# Tuning a minibinder against S-adenosylmethionine decarboxylase

A site that mixes greasy side chains with exposed backbone poses a chemical problem: a binder must cover the nonpolar surface while supplying partners for the polar groups it takes away from water. The site here, on the S-adenosylmethionine decarboxylase proenzyme from the Parcubacteria group, combines a helix, a strand edge and neighboring loops.

Target sequence: MAAKKTRIYGLHLMIDGYDADKEKLADVSLIYKTLLEMPALINMQHVGFPHIIQFKEAEIAGLSGFIFIVESHISIHTYSNKGFISMDAYSCKTFDPDILIKHIKETFGVQTMETNTVVRGKRFPINFRDPADKHFDSETNKRGNR

The starting binder has 92 residues: GLSRDELIEIAAKLGQRIADKLEDYIVTFGVADAEEYEEVDFDDPDEEYTVEFEGEEYIVYKARSPDGKKIFLWMYDEDGNPVVLALTLEKQ

Every structure and binding outcome below is computed, and none is measured. Initially, the binder's first helix lies against the target's helix around Ser29 and Tyr32, while its first strand pairs with the target's strand at Ile52 and Gln54. Each step makes substitutions in the best design so far, the incumbent, and is judged against it.

## Step 1: valine 31 to threonine

The binder's Val31, in the first strand, packs against the target's Tyr32 and Phe49. Threonine here brings a predicted loss of affinity, so the incumbent stays.

Thr31 keeps Phe49 but loses Tyr32. Elsewhere, the binder's Thr28 reaches the target's His51, and its Ile26 leaves Phe55. Threonine trades a methyl for a hydroxyl, probably a poor exchange beside aromatic rings.

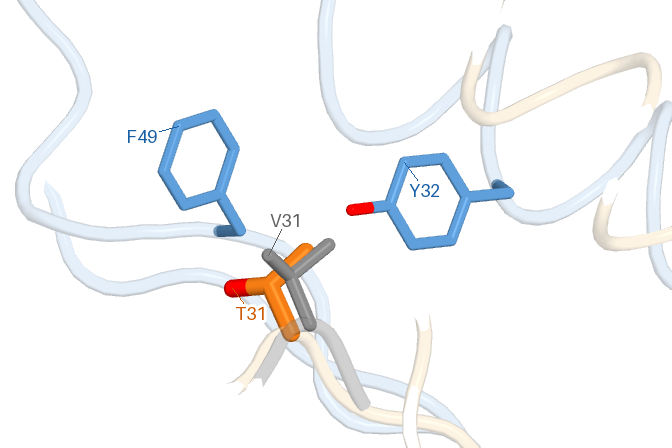
Valine 31 to threonine beside the target's Tyr32 and Phe49, with the old side chain gray, the new one orange and target residues blue. In every panel, a dashed line is a polar contact in that particular model; the text goes by what most predictions agree on, which may be fewer bonds.

## Step 2: alanine 19 to leucine and glutamate 23 to histidine

The binder's Ala19, in the first helix, hydrogen-bonds through its backbone to the target's Lys56, which the loop residue Glu23 only grazes. The predicted effect is strongly unfavorable, and the pair is dropped.

No reliable bound arrangement emerges. Leucine may crowd the end of the helix, or losing an acid near lysine may matter, but the causes cannot be separated.

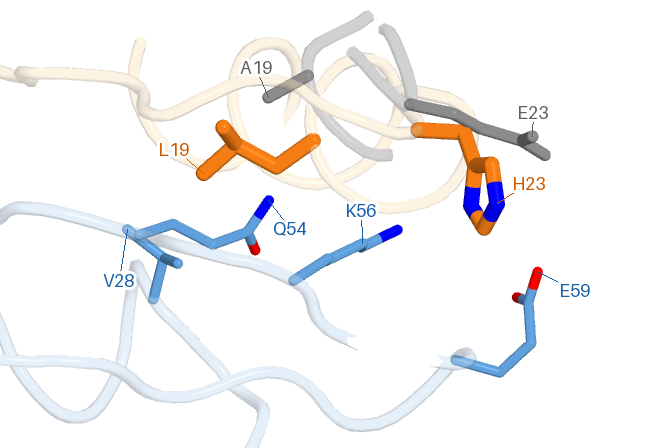
Alanine 19 to leucine and glutamate 23 to histidine, with the target's Val28, Gln54, Lys56 and Glu59.

## Step 3: glutamine 16 to leucine and alanine 19 to glutamine

The binder's helical Gln16 hydrogen-bonds to the backbone of the target's Ala26 and Val28 and packs against Val28, while Ala19 bonds to Lys56. When both are replaced, the modeled complex is severely destabilized, and the incumbent stands.

The binder's placement becomes uncertain. Leucine cannot make the amide's hydrogen bonds, a plausible cause, though the larger residue at 19 may contribute.

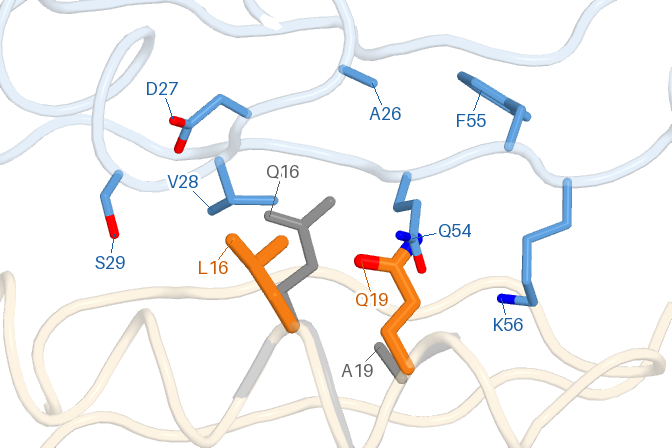
Glutamine 16 to leucine and alanine 19 to glutamine, laid onto the incumbent's pose near the target's Ala26, Val28 and Lys56.

## Step 4: phenylalanine 29 to valine

The binder's Phe29 packs against the target's Val28 and pairs its backbone with Ile52. Introducing valine sharply lowers predicted affinity, so phenylalanine stays.

The variant has no dependable docking position. Valine suits strands, but it probably leaves a hollow where the ring reached Val28.

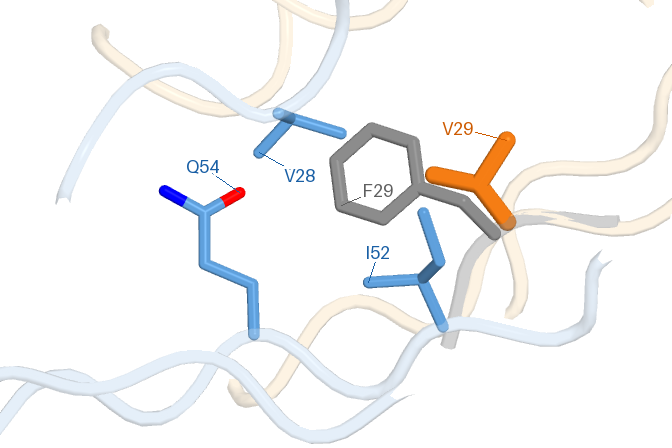
Phenylalanine 29 to valine, with the target's Val28, Ile52 and Gln54.

## Step 5: glycine 30 to threonine

The binder's Gly30, in the first strand, makes only glancing contact with the target's Pro50 and His51. Threonine gives a predicted gain in affinity, and this variant becomes the incumbent.

Thr30 packs against His51, as the binder's Thr28 now does too. A side chain branched at its beta carbon likely both fills empty space and steadies a strand that glycine left flexible.

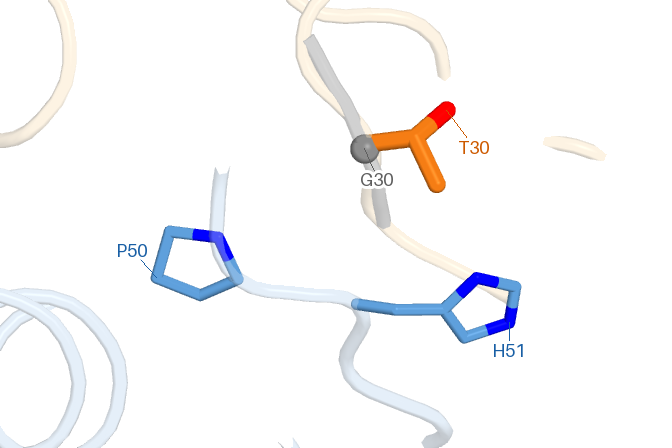
Glycine 30 to threonine beside the target's Pro50 and His51.

## Step 6: tyrosine 25 to methionine and isoleucine 26 to leucine

Early in the binder's strand, the backbone of Tyr25 bonds to the target's Lys56, and Ile26 rests on Phe55. The computed effect on binding is highly unfavorable, and neither substitution is kept.

Met25 has no lasting contact with the target, and Leu26 moves from Phe55 to Ile53. The binder's Lys13 also loses its backbone bond to Ser29. This end of the strand appears to shift, and either substitution could be responsible.

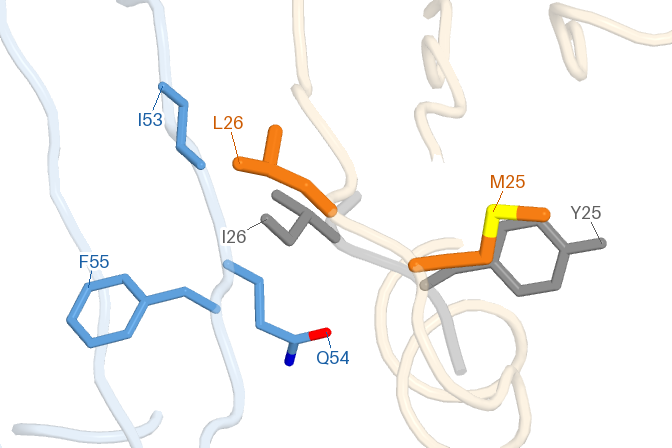
Tyrosine 25 to methionine and isoleucine 26 to leucine, with the target's Ile53, Gln54 and Phe55.

## Step 7: aspartate 20 to asparagine

The binder's Asp20, in the first helix, hydrogen-bonds to the target's Gln54. With asparagine, the modeled complex is destabilized, so aspartate remains.

Asn20 keeps that bond and adds a backbone bond to Lys56. The binder's Gln16 gains a bond to Gln54, while Ile26 leaves Phe55. The extra hydrogen bonds do not pay, perhaps because packing is lost or because a negative charge is useful near Lys56.

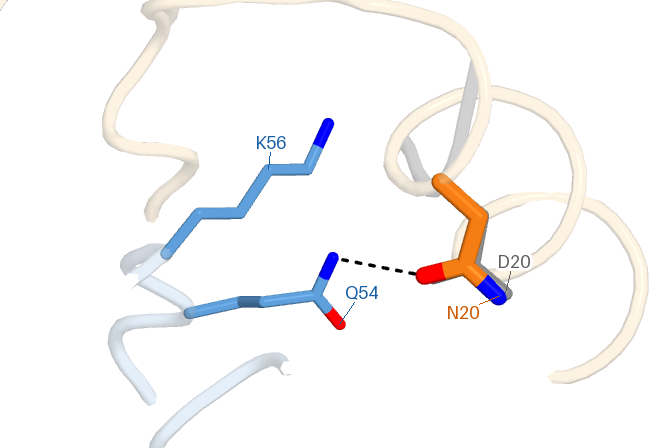
Aspartate 20 to asparagine, with the target's Gln54 and Lys56.

## Step 8: aspartate 20 to methionine and valine 27 to glutamine

Both binder residues engage the target's Gln54, Asp20 by its side chain and Val27 by backbone pairing. Introducing these substitutions greatly lowers expected affinity, and the incumbent holds.

The complex cannot be placed with confidence. Methionine gives up the carboxylate, and glutamine favors strands less than valine does, so both supports for Gln54 may weaken.

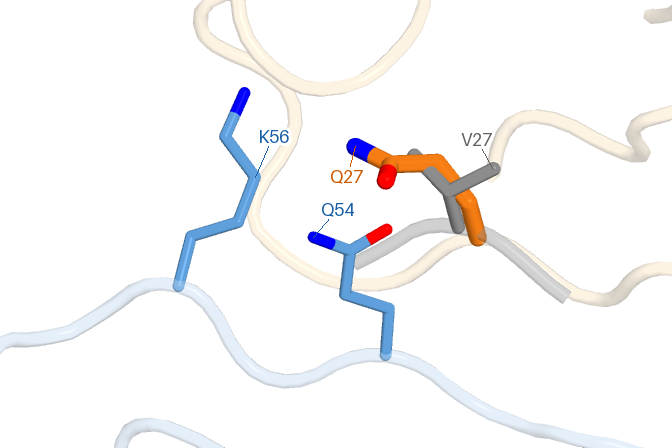
Valine 27 to glutamine, with the target's Gln54 and Lys56.

## Step 9: alanine 19 to aspartate and leucine 22 to glutamine

The binder's Ala19 and loop residue Leu22 both offer their backbones to the target's Lys56. The prediction is a large loss of affinity, and the pair is set aside.

No trustworthy binding geometry results. An acid near lysine looks attractive, but polar replacements may disturb the turn that positions these backbone groups. Position 19 never changes alone, so its share remains unclear.

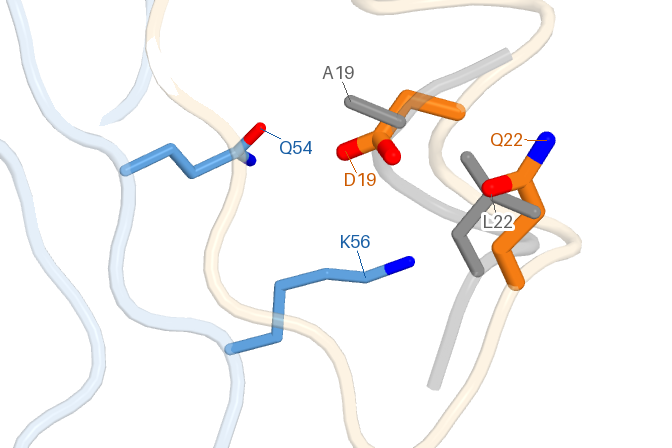
Alanine 19 to aspartate and leucine 22 to glutamine, with the target's Gln54 and Lys56.

## Step 10: glutamate 9 to glutamine and isoleucine 26 to asparagine

The binder's helical Glu9 bonds through its backbone to the target's Ser29 and packs against Lys33, while Ile26 lies on Phe55. The predicted effect is strongly favorable, and both substitutions enter the incumbent.

Gln9 keeps the earlier contacts and adds packing on Tyr32. Asn26 stays on Phe55 while hydrogen-bonding to Glu57 and the backbone of Lys56. An amide plausibly suits this border between ring and polar loop, though the credit belongs to the pair. The binder's Lys13 loses its bond to Ser29, which is apparently dispensable.

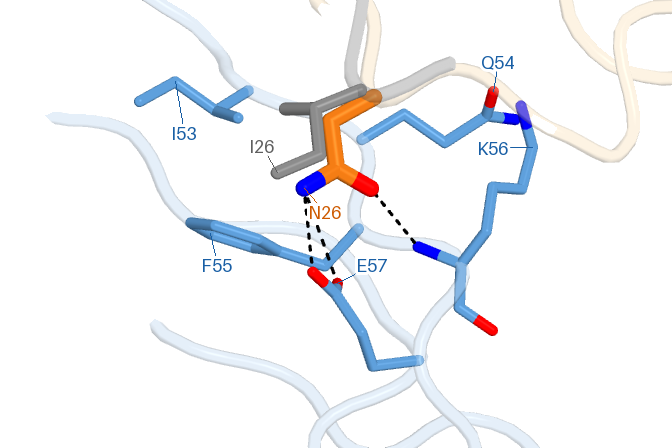
Isoleucine 26 to asparagine beside the target's Phe55, Lys56 and Glu57.

## Step 11: threonine 28 to tyrosine and glutamine 92 to aspartate

The binder's Thr28 packs against the target's His51 and Ile53, and its terminal Gln92 touches Glu57. Modeled together, the substitutions destabilize the complex and are not retained.

Tyr28 keeps Ile53 but loses His51, and Asp92 puts a negative charge near Glu57. Poorer fit, repulsion or both could explain the decline.

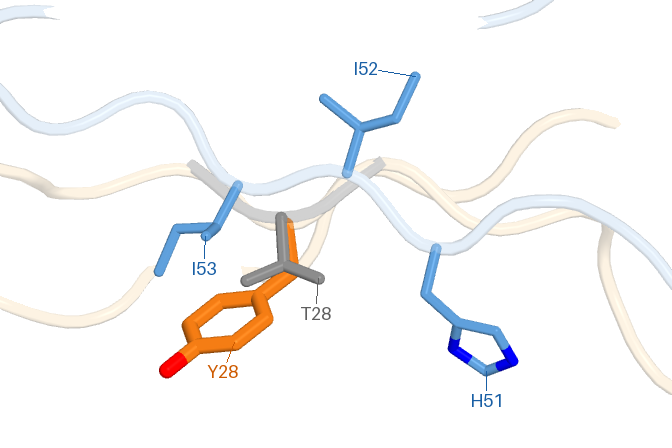
Threonine 28 to tyrosine, with the target's His51, Ile52 and Ile53.

## Step 12: glutamine 16 to isoleucine

The binder's Gln16 still bonds to the target's backbone at Ala26 and Val28. Introducing isoleucine lowers predicted affinity steeply, so glutamine stays.

As in step 3, no convincing complex forms, but now position 16 is isolated. A hydrocarbon side chain likely leaves those target backbone groups without a partner.

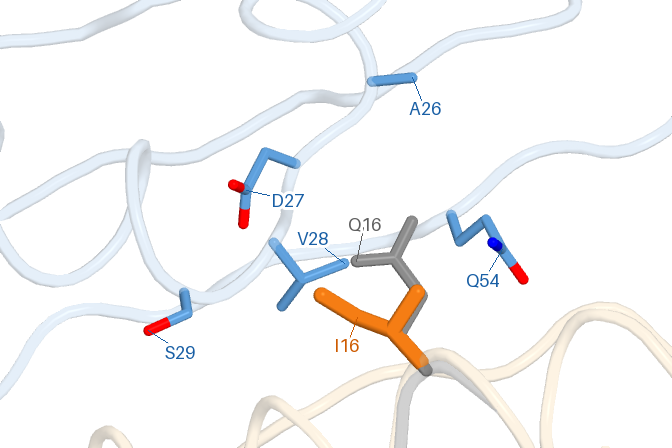
Glutamine 16 to isoleucine, laid onto the incumbent's pose near the target's Ala26, Val28 and Ser29.

## Step 13: valine 27 to glutamine

The binder's Val27, which pairs with the target's Gln54, now changes alone. A large affinity loss is predicted, and valine is retained.

Gln27 preserves the pairing and adds a side-chain bond to Gln54, as does the binder's Gln16. However, Tyr25 loses its backbone bond to Lys56. Valine probably holds the strand in a shape worth more than the new bonds, and its removal could by itself account for step 8.

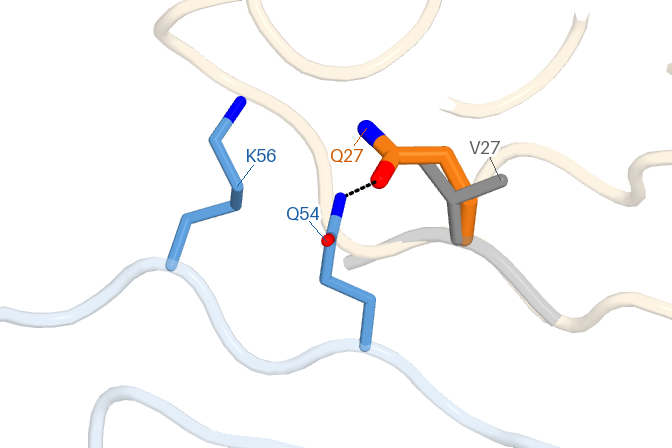
Valine 27 to glutamine, with the target's Gln54 and Lys56.

## Step 14: glutamate 23 to aspartate

The binder's Glu23 sits in a loop, just brushing the target's Lys56. The computed effect is about neutral, and the incumbent is unchanged.

Asp23 is equally peripheral, and the binder's Gln92 slips off Glu57 at little apparent cost. Shortening a side chain that keeps its charge and hardly meets the target probably matters little.

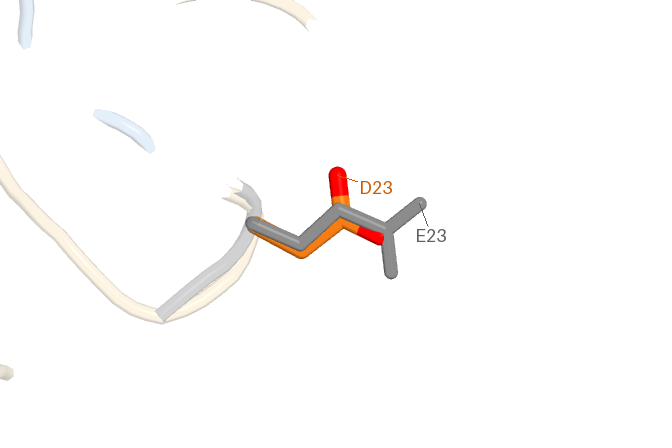
Glutamate 23 to aspartate, with no target residue close enough to be drawn.

## Step 15: arginine 4 to phenylalanine and aspartate 5 to histidine

At the start of the binder's helix, Arg4 packs against the target's Phe49, and Asp5 against Leu36. With both substitutions, the modeled complex is stabilized, and the variant becomes the incumbent.

Phe4 keeps the Phe49 contact. His5 packs against Tyr32, Leu36 and Phe49 and hydrogen-bonds to Tyr32. Rings likely suit this nonpolar patch better than charged groups, although neither substitution is tested alone.

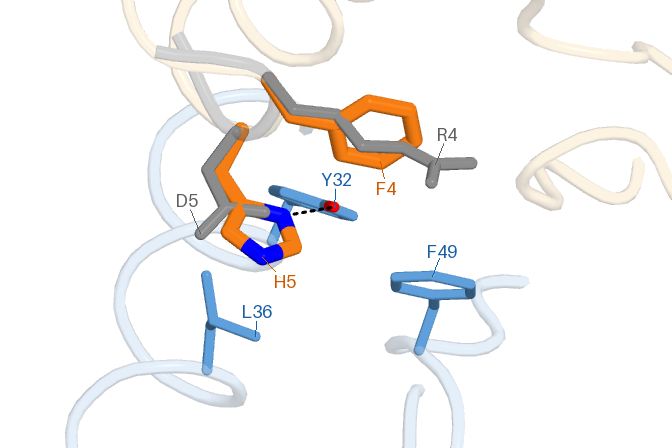
Arginine 4 to phenylalanine and aspartate 5 to histidine, with the target's Tyr32, Leu36 and Phe49.

## Step 16: phenylalanine 4 to isoleucine

The binder's new Phe4 lies against the target's Phe49. Introducing isoleucine leaves predicted affinity roughly level, so the incumbent keeps phenylalanine.

Ile4 also packs on Phe49, though the binder's His5 and Val31 stop packing on Tyr32. Position 4 seems not to need a ring. Since Val31 leaves Tyr32 cheaply here, that lost contact alone may not explain step 1.

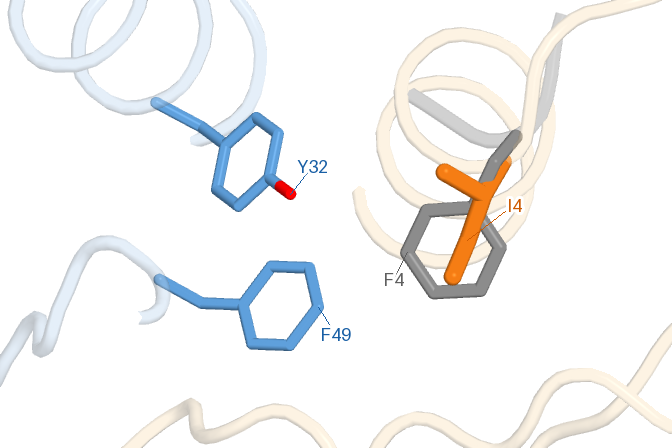
Phenylalanine 4 to isoleucine beside the target's Tyr32 and Phe49.

## Step 17: glutamine 9 to arginine and phenylalanine 29 to arginine

The binder's Gln9 contacts the target's Ser29, Tyr32 and Lys33, while Phe29 packs on Val28 and pairs with Ile52. The prediction is a large affinity loss, and the pair is discarded.

Both arginines keep those partners. Arg9 bonds to Ser29's side chain and backbone, Arg29 adds packing and a bond to Gln54, and the binder's Asp20 and Gln92 gain bonds to Lys56. Yet its Ala12 leaves Ser29, Tyr25 releases Lys56, and Val31 leaves Tyr32. Positive charge beside Lys33 or against nonpolar Val28 may outweigh the gains.

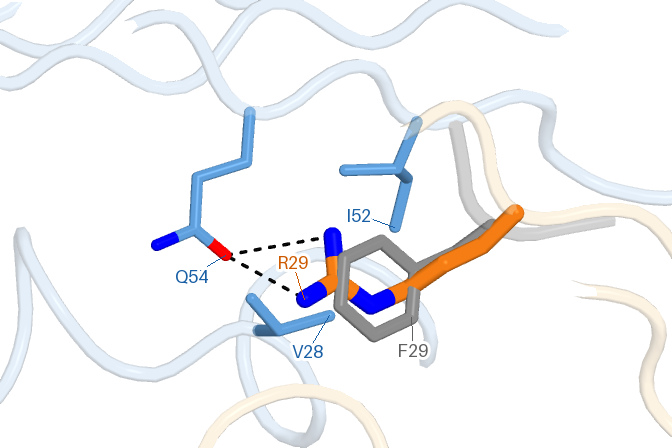
Phenylalanine 29 to arginine, with the target's Val28, Ile52 and Gln54.

## The resulting design

The best design is the incumbent from step 15: GLSFHELIQIAAKLGQRIADKLEDYNVTFTVADAEEYEEVDFDDPDEEYTVEFEGEEYIVYKARSPDGKKIFLWMYDEDGNPVVLALTLEKQ

It carries Phe4, His5, Gln9, Asn26 and Thr30. Its modeled interface is confident, and its predicted binding is far better than that of the starting design.

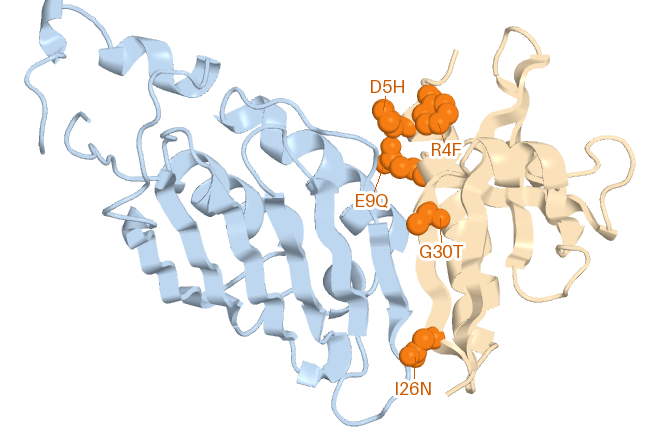
The whole final complex, with the target pale blue, the binder pale orange and side chains that differ from the start as orange spheres.

## What this target wants

Along the binder's helix, the predictions favor a nonpolar residue at 4 with histidine at 5, covering the target's Tyr32, Leu36 and Phe49. They favor glutamine at 16 for the target's exposed backbone and aspartate at 20 for Gln54. Glutamine at 9 is favored together with asparagine at 26, which bridges Phe55 and the adjoining loop.

Along the binder's strand, they favor valine at 27 and phenylalanine at 29, pairing with the target's Gln54 and Ile52. Threonines at 28 and 30 cover His51, and valine at 31 meets the aromatic patch. Ala19, Leu22 and Tyr25, whose backbones hold the target's Lys56, are best left alone, although they were only changed in pairs.

The predictions argue against a hydrocarbon at 16, a small side chain at 29 and a hydroxyl at 31. More tentatively, they disfavor paired arginines at 9 and 29 and an acid beside the target's Glu57. Added hydrogen bonds appear to help only when the surrounding packing and backbone contacts largely survive.